Mutating a nanobody against a pyrin domain-containing protein

Our starting design was a nanobody, modelled with its CDR loops and part of its framework lying against the helices of a pyrin domain-containing protein from Pomacentridae, the damselfishes. Every structure and binding outcome here was computed, and none was measured in the laboratory. Numbering runs sequentially along each chain, without any antibody numbering scheme.

The target, possibly a single domain of the protein: MTTPKEILLRTLEELGKEEFDKFKWYLNQEGVLEDFKSIPKSRLEDANRVNTVDQMVQINGTTNAIKVTEKVLMKMNKIELVRKISRTIKECTGK

The starting design: EVQLVESGGGLVQAGGSLRLSCVASGIDSDLDLMAWYRQPPGNERDWVATIQILGTIYADSVKGRFTVSRDNAKNTLYLQMNSLEPEDTATYYCWDIERDIWGQGTLVTVSS

This is the structural model for those sequences.
Amino acid sequence: MTTPKEILLRTLEELGKEEFDKFKWYLNQEGVLEDFKSIPKSRLEDANRVNTVDQMVQINGTTNAIKVTEKVLMKMNKIELVRKISRTIKECTGK
Amino acid sequence: EVQLVESGGGLVQAGGSLRLSCVASGIDSDLDLMAWYRQPPGNERDWVATIQILGTIYADSVKGRFTVSRDNAKNTLYLQMNSLEPEDTATYYCWDIERDIWGQGTLVTVSS
């Protein structure tokens, strides 16, 4: 069974370097993520994909880390990754 | 085949409310990943909300004013739009993201 952190990690591994840097940039933006907590730049600037997943879960919790990821991916127009997350969640819930 | 038909658009004064419907037909399984988008006149389509298994996420510009709901018996998605502003004027589309199928759109005009 795929864990929430594994879903997030696989998603971030699909991003190239420039895309991953932009993803982290969005995580730091105040007011862009509405009810989600932004992640301070100091926790992100040298973070690899694993570290970033851990930060998202630590700051916002597991369910909200997935929602934050989906919101940022929608803003980045990364629709195929959003589809992949949805399919993986569906498989894990037995739907 | 899956088809999406939006309805419920129209002219409303600022501060008013509208409820949009998106009726899905030809489906053999749940609609697990759906979205509402809008296209203001002369502009690109803007994301409004995404509906998926863990819940709904909303664009910042509509959070608190718009609510998505679903009637599984009718295979219908709803977008309840409250406290409408002239900036909400747009053609509203539902999108089956997984199948990449769009509805025809329904026009919402918010007068000042």

In CDR1, the binder's Asp32 formed a salt bridge with the target's Lys90, while Leu33 lay against Val82, Arg83 and Ser86. In CDR2, Gln52 hydrogen-bonded to the target's Glu70, and Ile53, Leu54 and Ile57 covered a surface made of Ile66, Glu70, Lys71, Ile89 and Lys90. In CDR3, Trp95 met the target's Ile79, and Ile97 rested on Arg83 with a backbone hydrogen bond. From the framework, Tyr37 and Trp47 touched the target's Met74, while Asp60 and Lys63 paired with its Lys71 and Asp35.

Each round mutated the current lead, the best design so far, and was compared with it.

Round 1. With I57K in CDR2, the binder's predicted hold on the target loosened. Ile57 had lain against the target's Glu70 and Lys71, and with lysine the complex could not be modelled reliably. Although lysine might pair with Glu70, it probably fitted this spot less well than a compact, branched hydrocarbon.

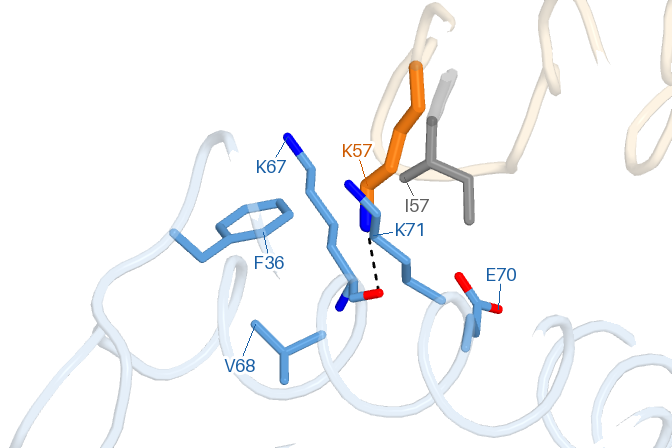
I57K near the target's Lys67, Glu70 and Lys71, with the old side chain gray, the new one orange and target residues blue. These views use one predicted model apiece and draw its polar contacts as dashes; the text follows the consensus of the predictions, so the two can differ.

Round 2. With T56P in CDR2, the binder appeared in the model to bind more tightly, and this became the current lead. Thr56 had made no consistent contact, and proline only grazed the target's Lys67. So little contact hardly explains the gain, but proline restricts the backbone and may have steadied the loop.

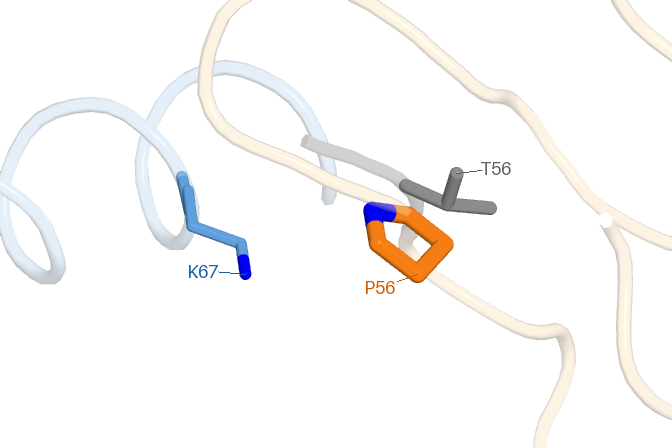
T56P beside the target's Lys67.

Round 3. Following I53L in CDR2, the binder was predicted to bind about as strongly as before. Leucine sat against the target's Ile89 and Lys90 just as isoleucine had, suggesting that either shape of this small hydrophobic group would serve. The current lead kept Ile53.

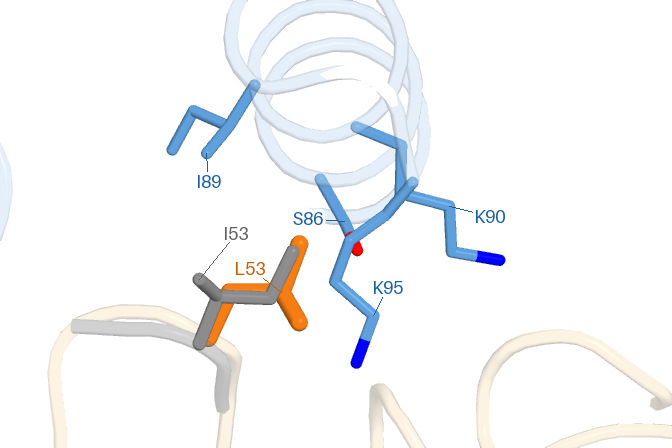
I53L with the target's Ile89 and Lys90.

Round 4. G55F in CDR2 was a predicted loss for binding. Gly55 had no lasting contact with the target. Phenylalanine reached its Lys67, but the binder's neighbouring Leu54 came off Ile66. Glycine permits backbone angles that other residues resist, so replacing it may have distorted the turn.

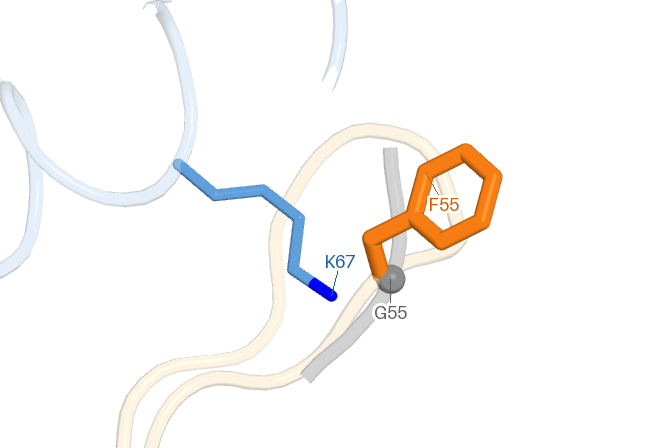
G55F beside the target's Lys67.

Round 5. With I97D in CDR3, the computed hold on the target loosened sharply. Ile97 had leaned on the target's Arg83 and hydrogen-bonded to it through the backbone, whereas the variant had no dependable placement. Aspartate may look like a natural partner for arginine, but this site seemed to need a well-fitting hydrophobic side chain.

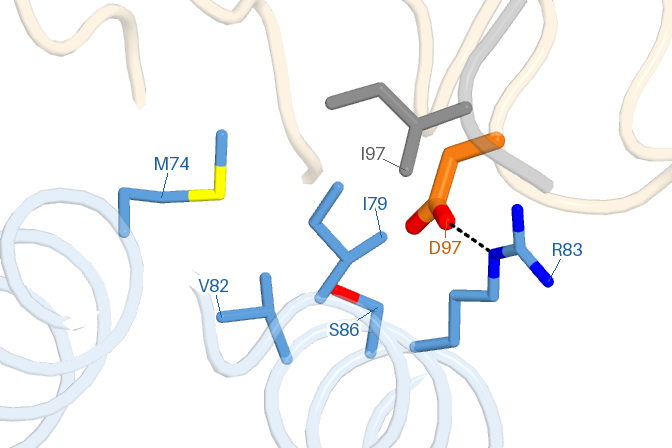
I97D among the target's Met74, Ile79 and Arg83.

Round 6. With L54R in CDR2, the binder was expected to bind less tightly. Arginine kept leucine's contacts with the target's Ile66 and Ile89 and added a salt bridge to Glu70. However, the binder's Leu33 left Val82, Gln52 stopped nestling against Glu70, and Ile53 left Ile89. The new charge pair apparently did not repay that disturbance.

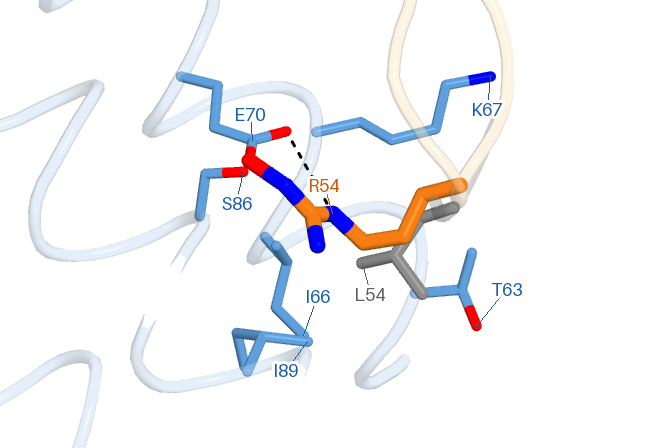
L54R with the target's Ile66, Glu70 and Ile89.

Round 7. Following L33D in CDR1, the binder was predicted to bind more weakly. Leu33 had covered the target's Val82, Arg83 and Ser86, and with aspartate the model could not settle on a binding position. Putting a charge against valine, in place of a hydrocarbon, was probably costly.

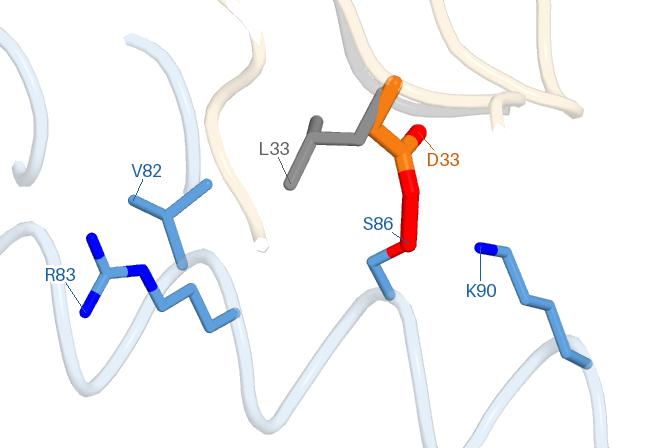
L33D facing the target's Val82, Arg83 and Ser86.

Round 8. P56L in CDR2 was a loss for computed binding. Leucine, like proline, merely brushed the target's Lys67. With the contacts so similar, proline's advantage more plausibly came from its effect on the backbone than from being hydrophobic.

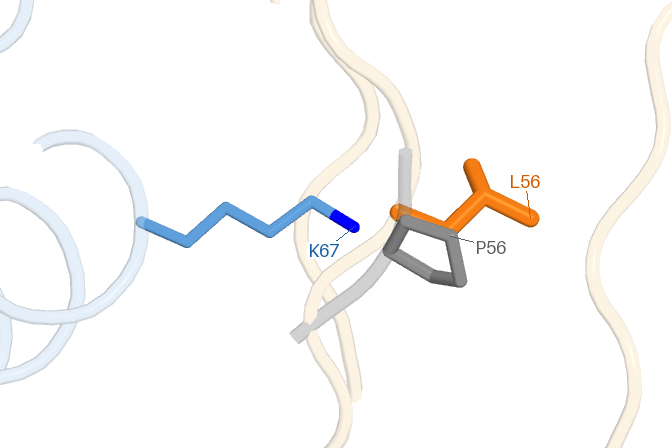
P56L beside the target's Lys67.

Round 9. With T50I in CDR2, the modelled hold loosened. Isoleucine pressed on the target's Met74, which threonine had only skimmed, and the binder's Leu54 gained a backbone hydrogen bond to Lys67. But Leu33 lost the target's Val82 and Arg83, and Gln52 no longer lay snugly on Glu70. The extra bulk may have pushed those contacts apart.

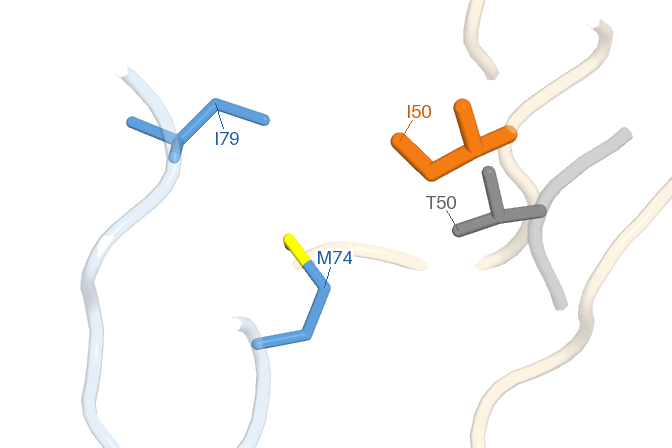
T50I near the target's Met74 and Ile79.

Round 10. With D100L in CDR3, the binder was predicted to bind more tightly, giving a new current lead. Aspartate had scarcely reached the target's Arg83, whereas leucine settled against it. The binder's Glu98 also gained a backbone hydrogen bond to Arg83, although Ile53 slipped off Ile89. Arginine has a hydrocarbon stem as well as a charged tip, and that stem probably suited leucine.

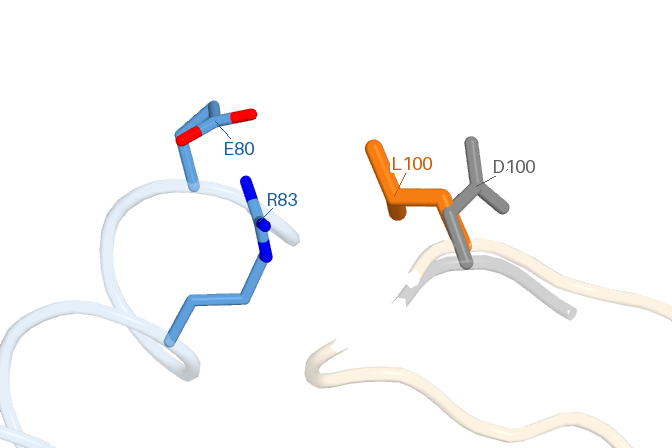
D100L with the target's Glu80 and Arg83.

Round 11. Following L33T in CDR1, predicted binding was weaker. Threonine hydrogen-bonded to the target's Ser86 but gave up leucine's close fit across Val82, Arg83 and Ser86, and the binder's Ile97 left Met74. In the framework, Asp60 gained contact with the target's Val32 and Lys63 paired with its Asp35. These gains seemingly could not replace the lost hydrophobic cover.

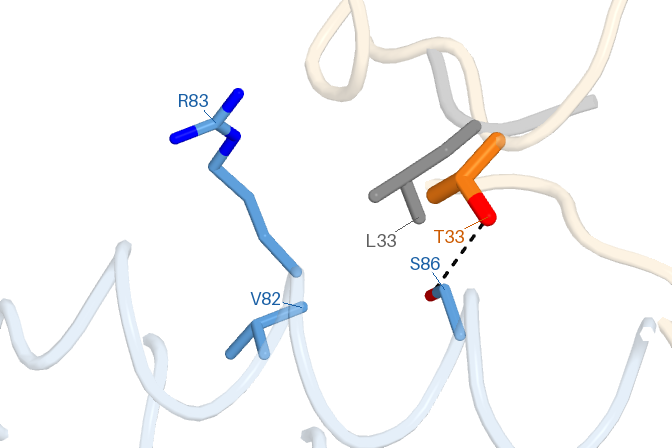
L33T facing the target's Val82, Arg83 and Ser86.

Round 12. I97W in CDR3 was a large predicted loss for binding. In the current lead, Ile97 touched the target's Met74 as well as Arg83, and kept its backbone hydrogen bond. Tryptophan produced no trustworthy arrangement of the two proteins. Hydrophobicity alone seemed insufficient, and the ring was probably too big.

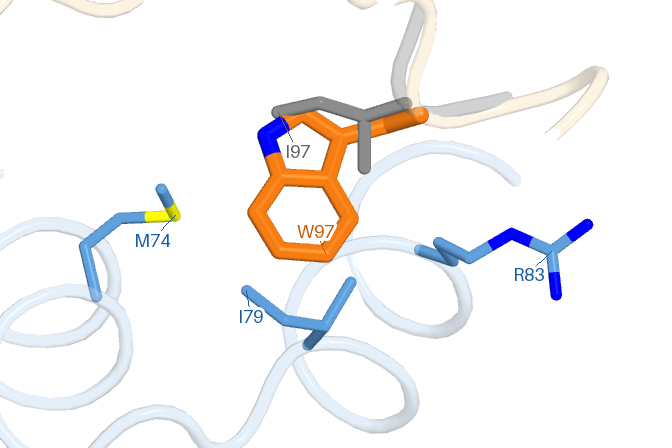
I97W, laid onto the earlier design's pose, with the target's Met74, Ile79 and Arg83.

Round 13. With E98L in CDR3, the expected hold on the target loosened. Leucine preserved the backbone hydrogen bond to the target's Arg83 and lay against Arg83 and Arg87, but it could not make glutamate's salt bridge to Lys90. In this positively charged patch, the acid appeared to be worth more than added surface contact.

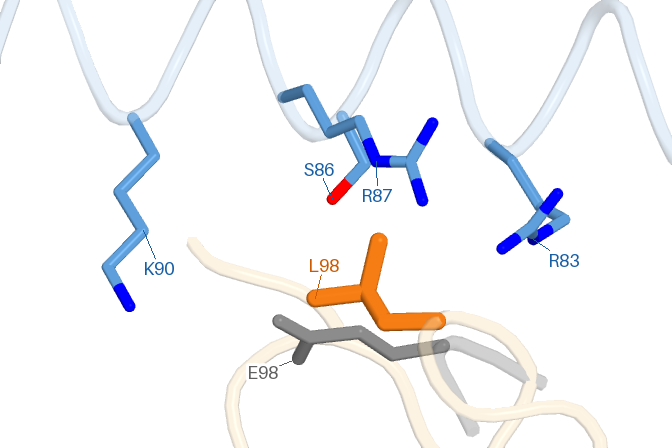
E98L among the target's Arg83, Arg87 and Lys90.

Round 14. With I97D, now in the lead carrying Leu100, the binder appeared in the model to bind far less tightly. Isoleucine had spanned the target's Met74 and Arg83, and aspartate again left the binding position uncertain. The change nearby in CDR3 had evidently not made isoleucine dispensable.

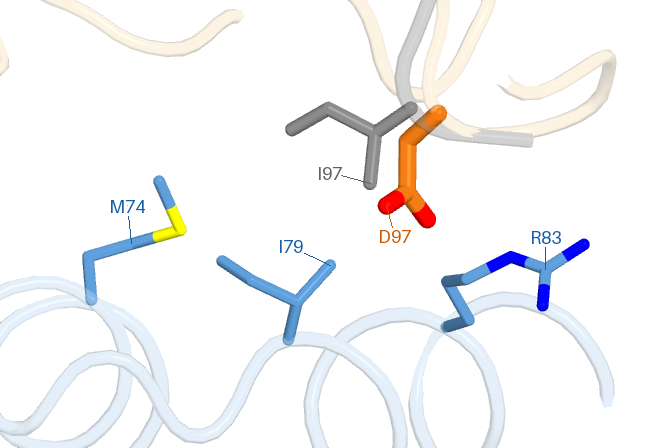
I97D, laid onto the earlier design's pose, with the target's Met74, Ile79 and Arg83.

Round 15. Following I53W in CDR2, the binder was computed to bind more weakly. Isoleucine had rested on the target's Lys90. Tryptophan took up Ile89 instead, and the binder's Glu98 lost its salt bridge to Lys90. A position that had accepted leucine thus seemed unable to take a large ring without upsetting its surroundings.

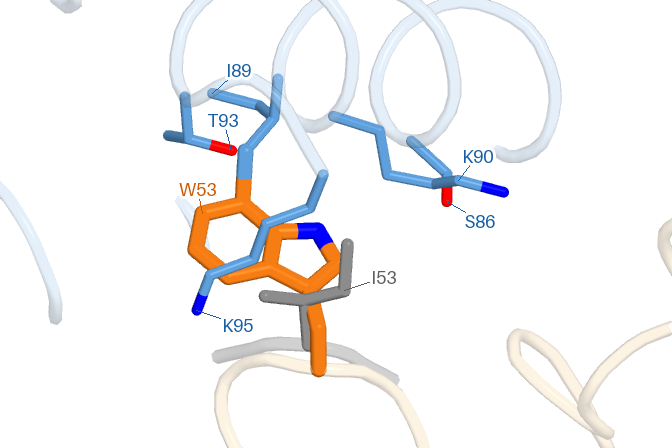
I53W near the target's Ile89 and Lys90.

Round 16. Q52S in CDR2 was a large predicted gain for binding, and the variant became the current lead. Serine kept the hydrogen bond to the target's Glu70 without pressing against it as glutamine had. The binder's Ile53 regained Ile89, while Leu33 lost Ser86. The shorter side chain may have let the loop seat more closely, though these contacts only partly explain so large an effect.

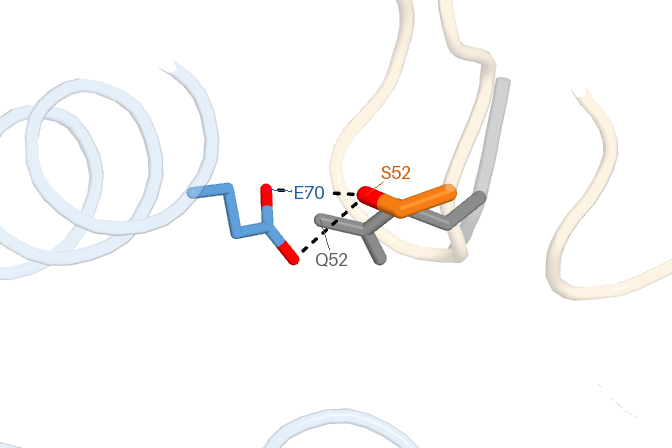
Q52S beside the target's Glu70.

Round 17. With I57Y in CDR2, the predicted hold loosened. Tyrosine retained isoleucine's contacts with the target's Lys67, Glu70 and Lys71 and extended to Met74, but the binder's Asp32 drew back from Lys90. As with lysine, a longer side chain seemed to fit less well, here perhaps shifting the whole binder.

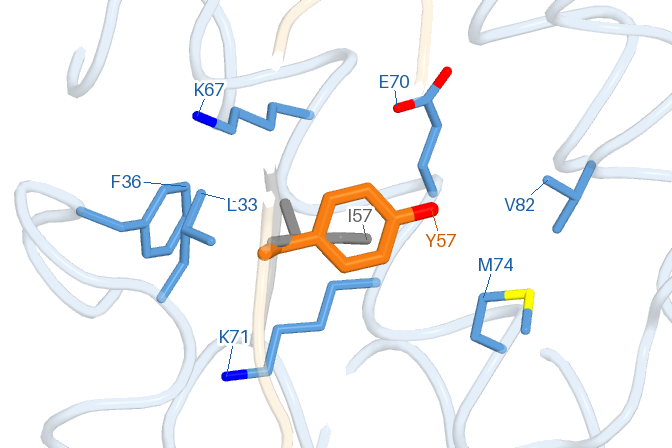
I57Y among the target's Lys67, Glu70, Lys71 and Met74.

Round 18. With E98Y in CDR3, the binder was expected to bind much less tightly. Tyrosine kept the backbone hydrogen bond to the target's Arg83 and lay on Arg87, but the salt bridge to Lys90 disappeared. Elsewhere, the binder's Leu33 regained Ser86 and Lys63 paired with Asp35. As with leucine, losing the negative charge was the likely cost, perhaps compounded by bulk.

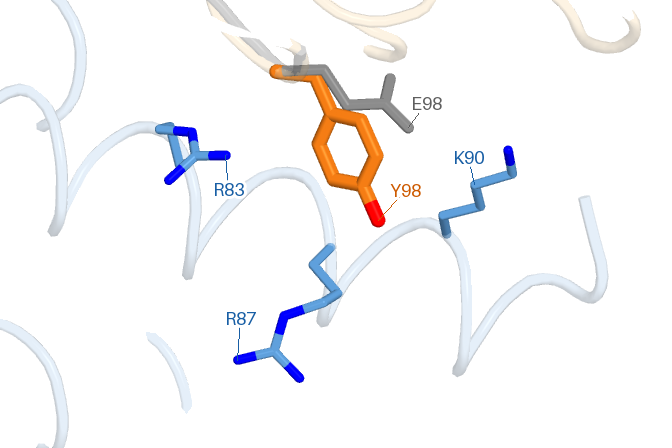
E98Y among the target's Arg83, Arg87 and Lys90.

Round 19. Following L33Y in CDR1, modelled binding was far weaker. Leucine had covered the target's Val82 and Arg83. Tyrosine kept Val82, left Arg83, touched Ser86 and hydrogen-bonded to Glu70, while the binder's Ser52 lost its own bond to Glu70. The binder also traded Pro56's backbone bond to Lys67 for one from Leu54, gained a bond from Glu98 to Ser86, and lost Ile97's contact with Met74. The large ring probably forced this rearrangement.

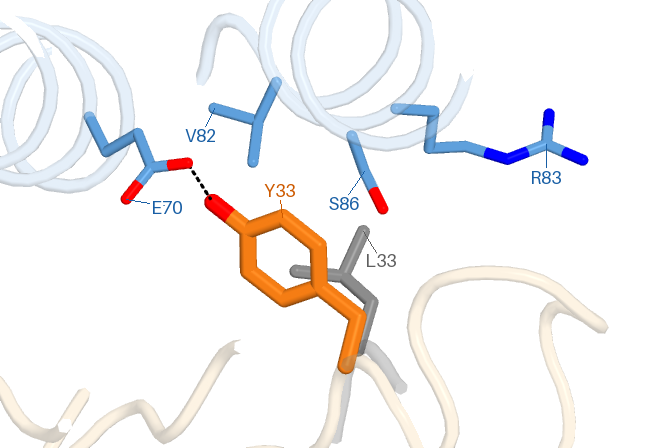
L33Y with the target's Glu70, Val82, Arg83 and Ser86.

The best design overall was the lead from round 16, carrying T56P, D100L and Q52S. Its interface was modelled with confidence, and it was predicted to bind far better than the starting design.

The final design: EVQLVESGGGLVQAGGSLRLSCVASGIDSDLDLMAWYRQPPGNERDWVATISILGPIYADSVKGRFTVSRDNAKNTLYLQMNSLEPEDTATYYCWDIERLIWGQGTLVTVSS

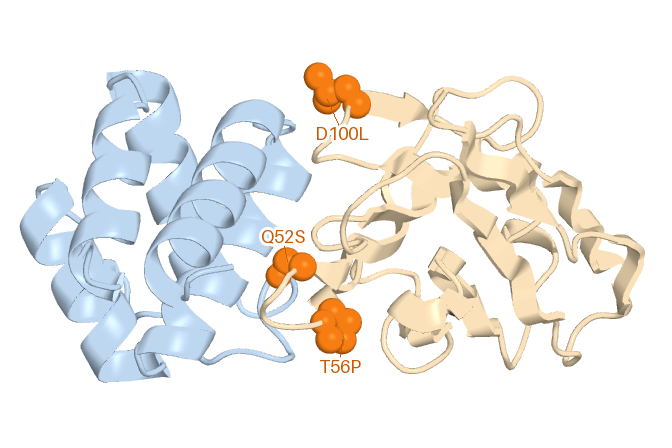
The whole final complex, with the target pale blue, the binder pale orange and the side chains changed by Q52S, T56P and D100L as orange spheres.

So what did this target want? The predictions favored medium-sized aliphatic side chains on its helices: the binder's Leu33 on Val82 and Arg83, Ile97 on Met74 and Arg83, and Leu100 on Arg83. In CDR2 they favored isoleucine or leucine at 53 by the target's Ile89 and Lys90, Leu54 on Ile66 and Ile89, and Ile57 along Lys67, Glu70 and Lys71. That loop did best with small residues at 50 and 55, proline at 56, and serine at 52 bonding to the target's Glu70.

They also favored an acid at binder position 98, paired with the target's Lys90. The binder's Asp32 and Asp60 supplied further salt bridges, and Tyr37, Trp47 and Trp95 covered the target's Met74 and Ile79, though none of these was mutated. The changes to avoid, by these predictions, were charges at binder positions 33, 54, 57 and 97, and aromatic rings at 33, 53, 55, 57, 97 and 98. A new contact was seldom worth having when it displaced ones already in place.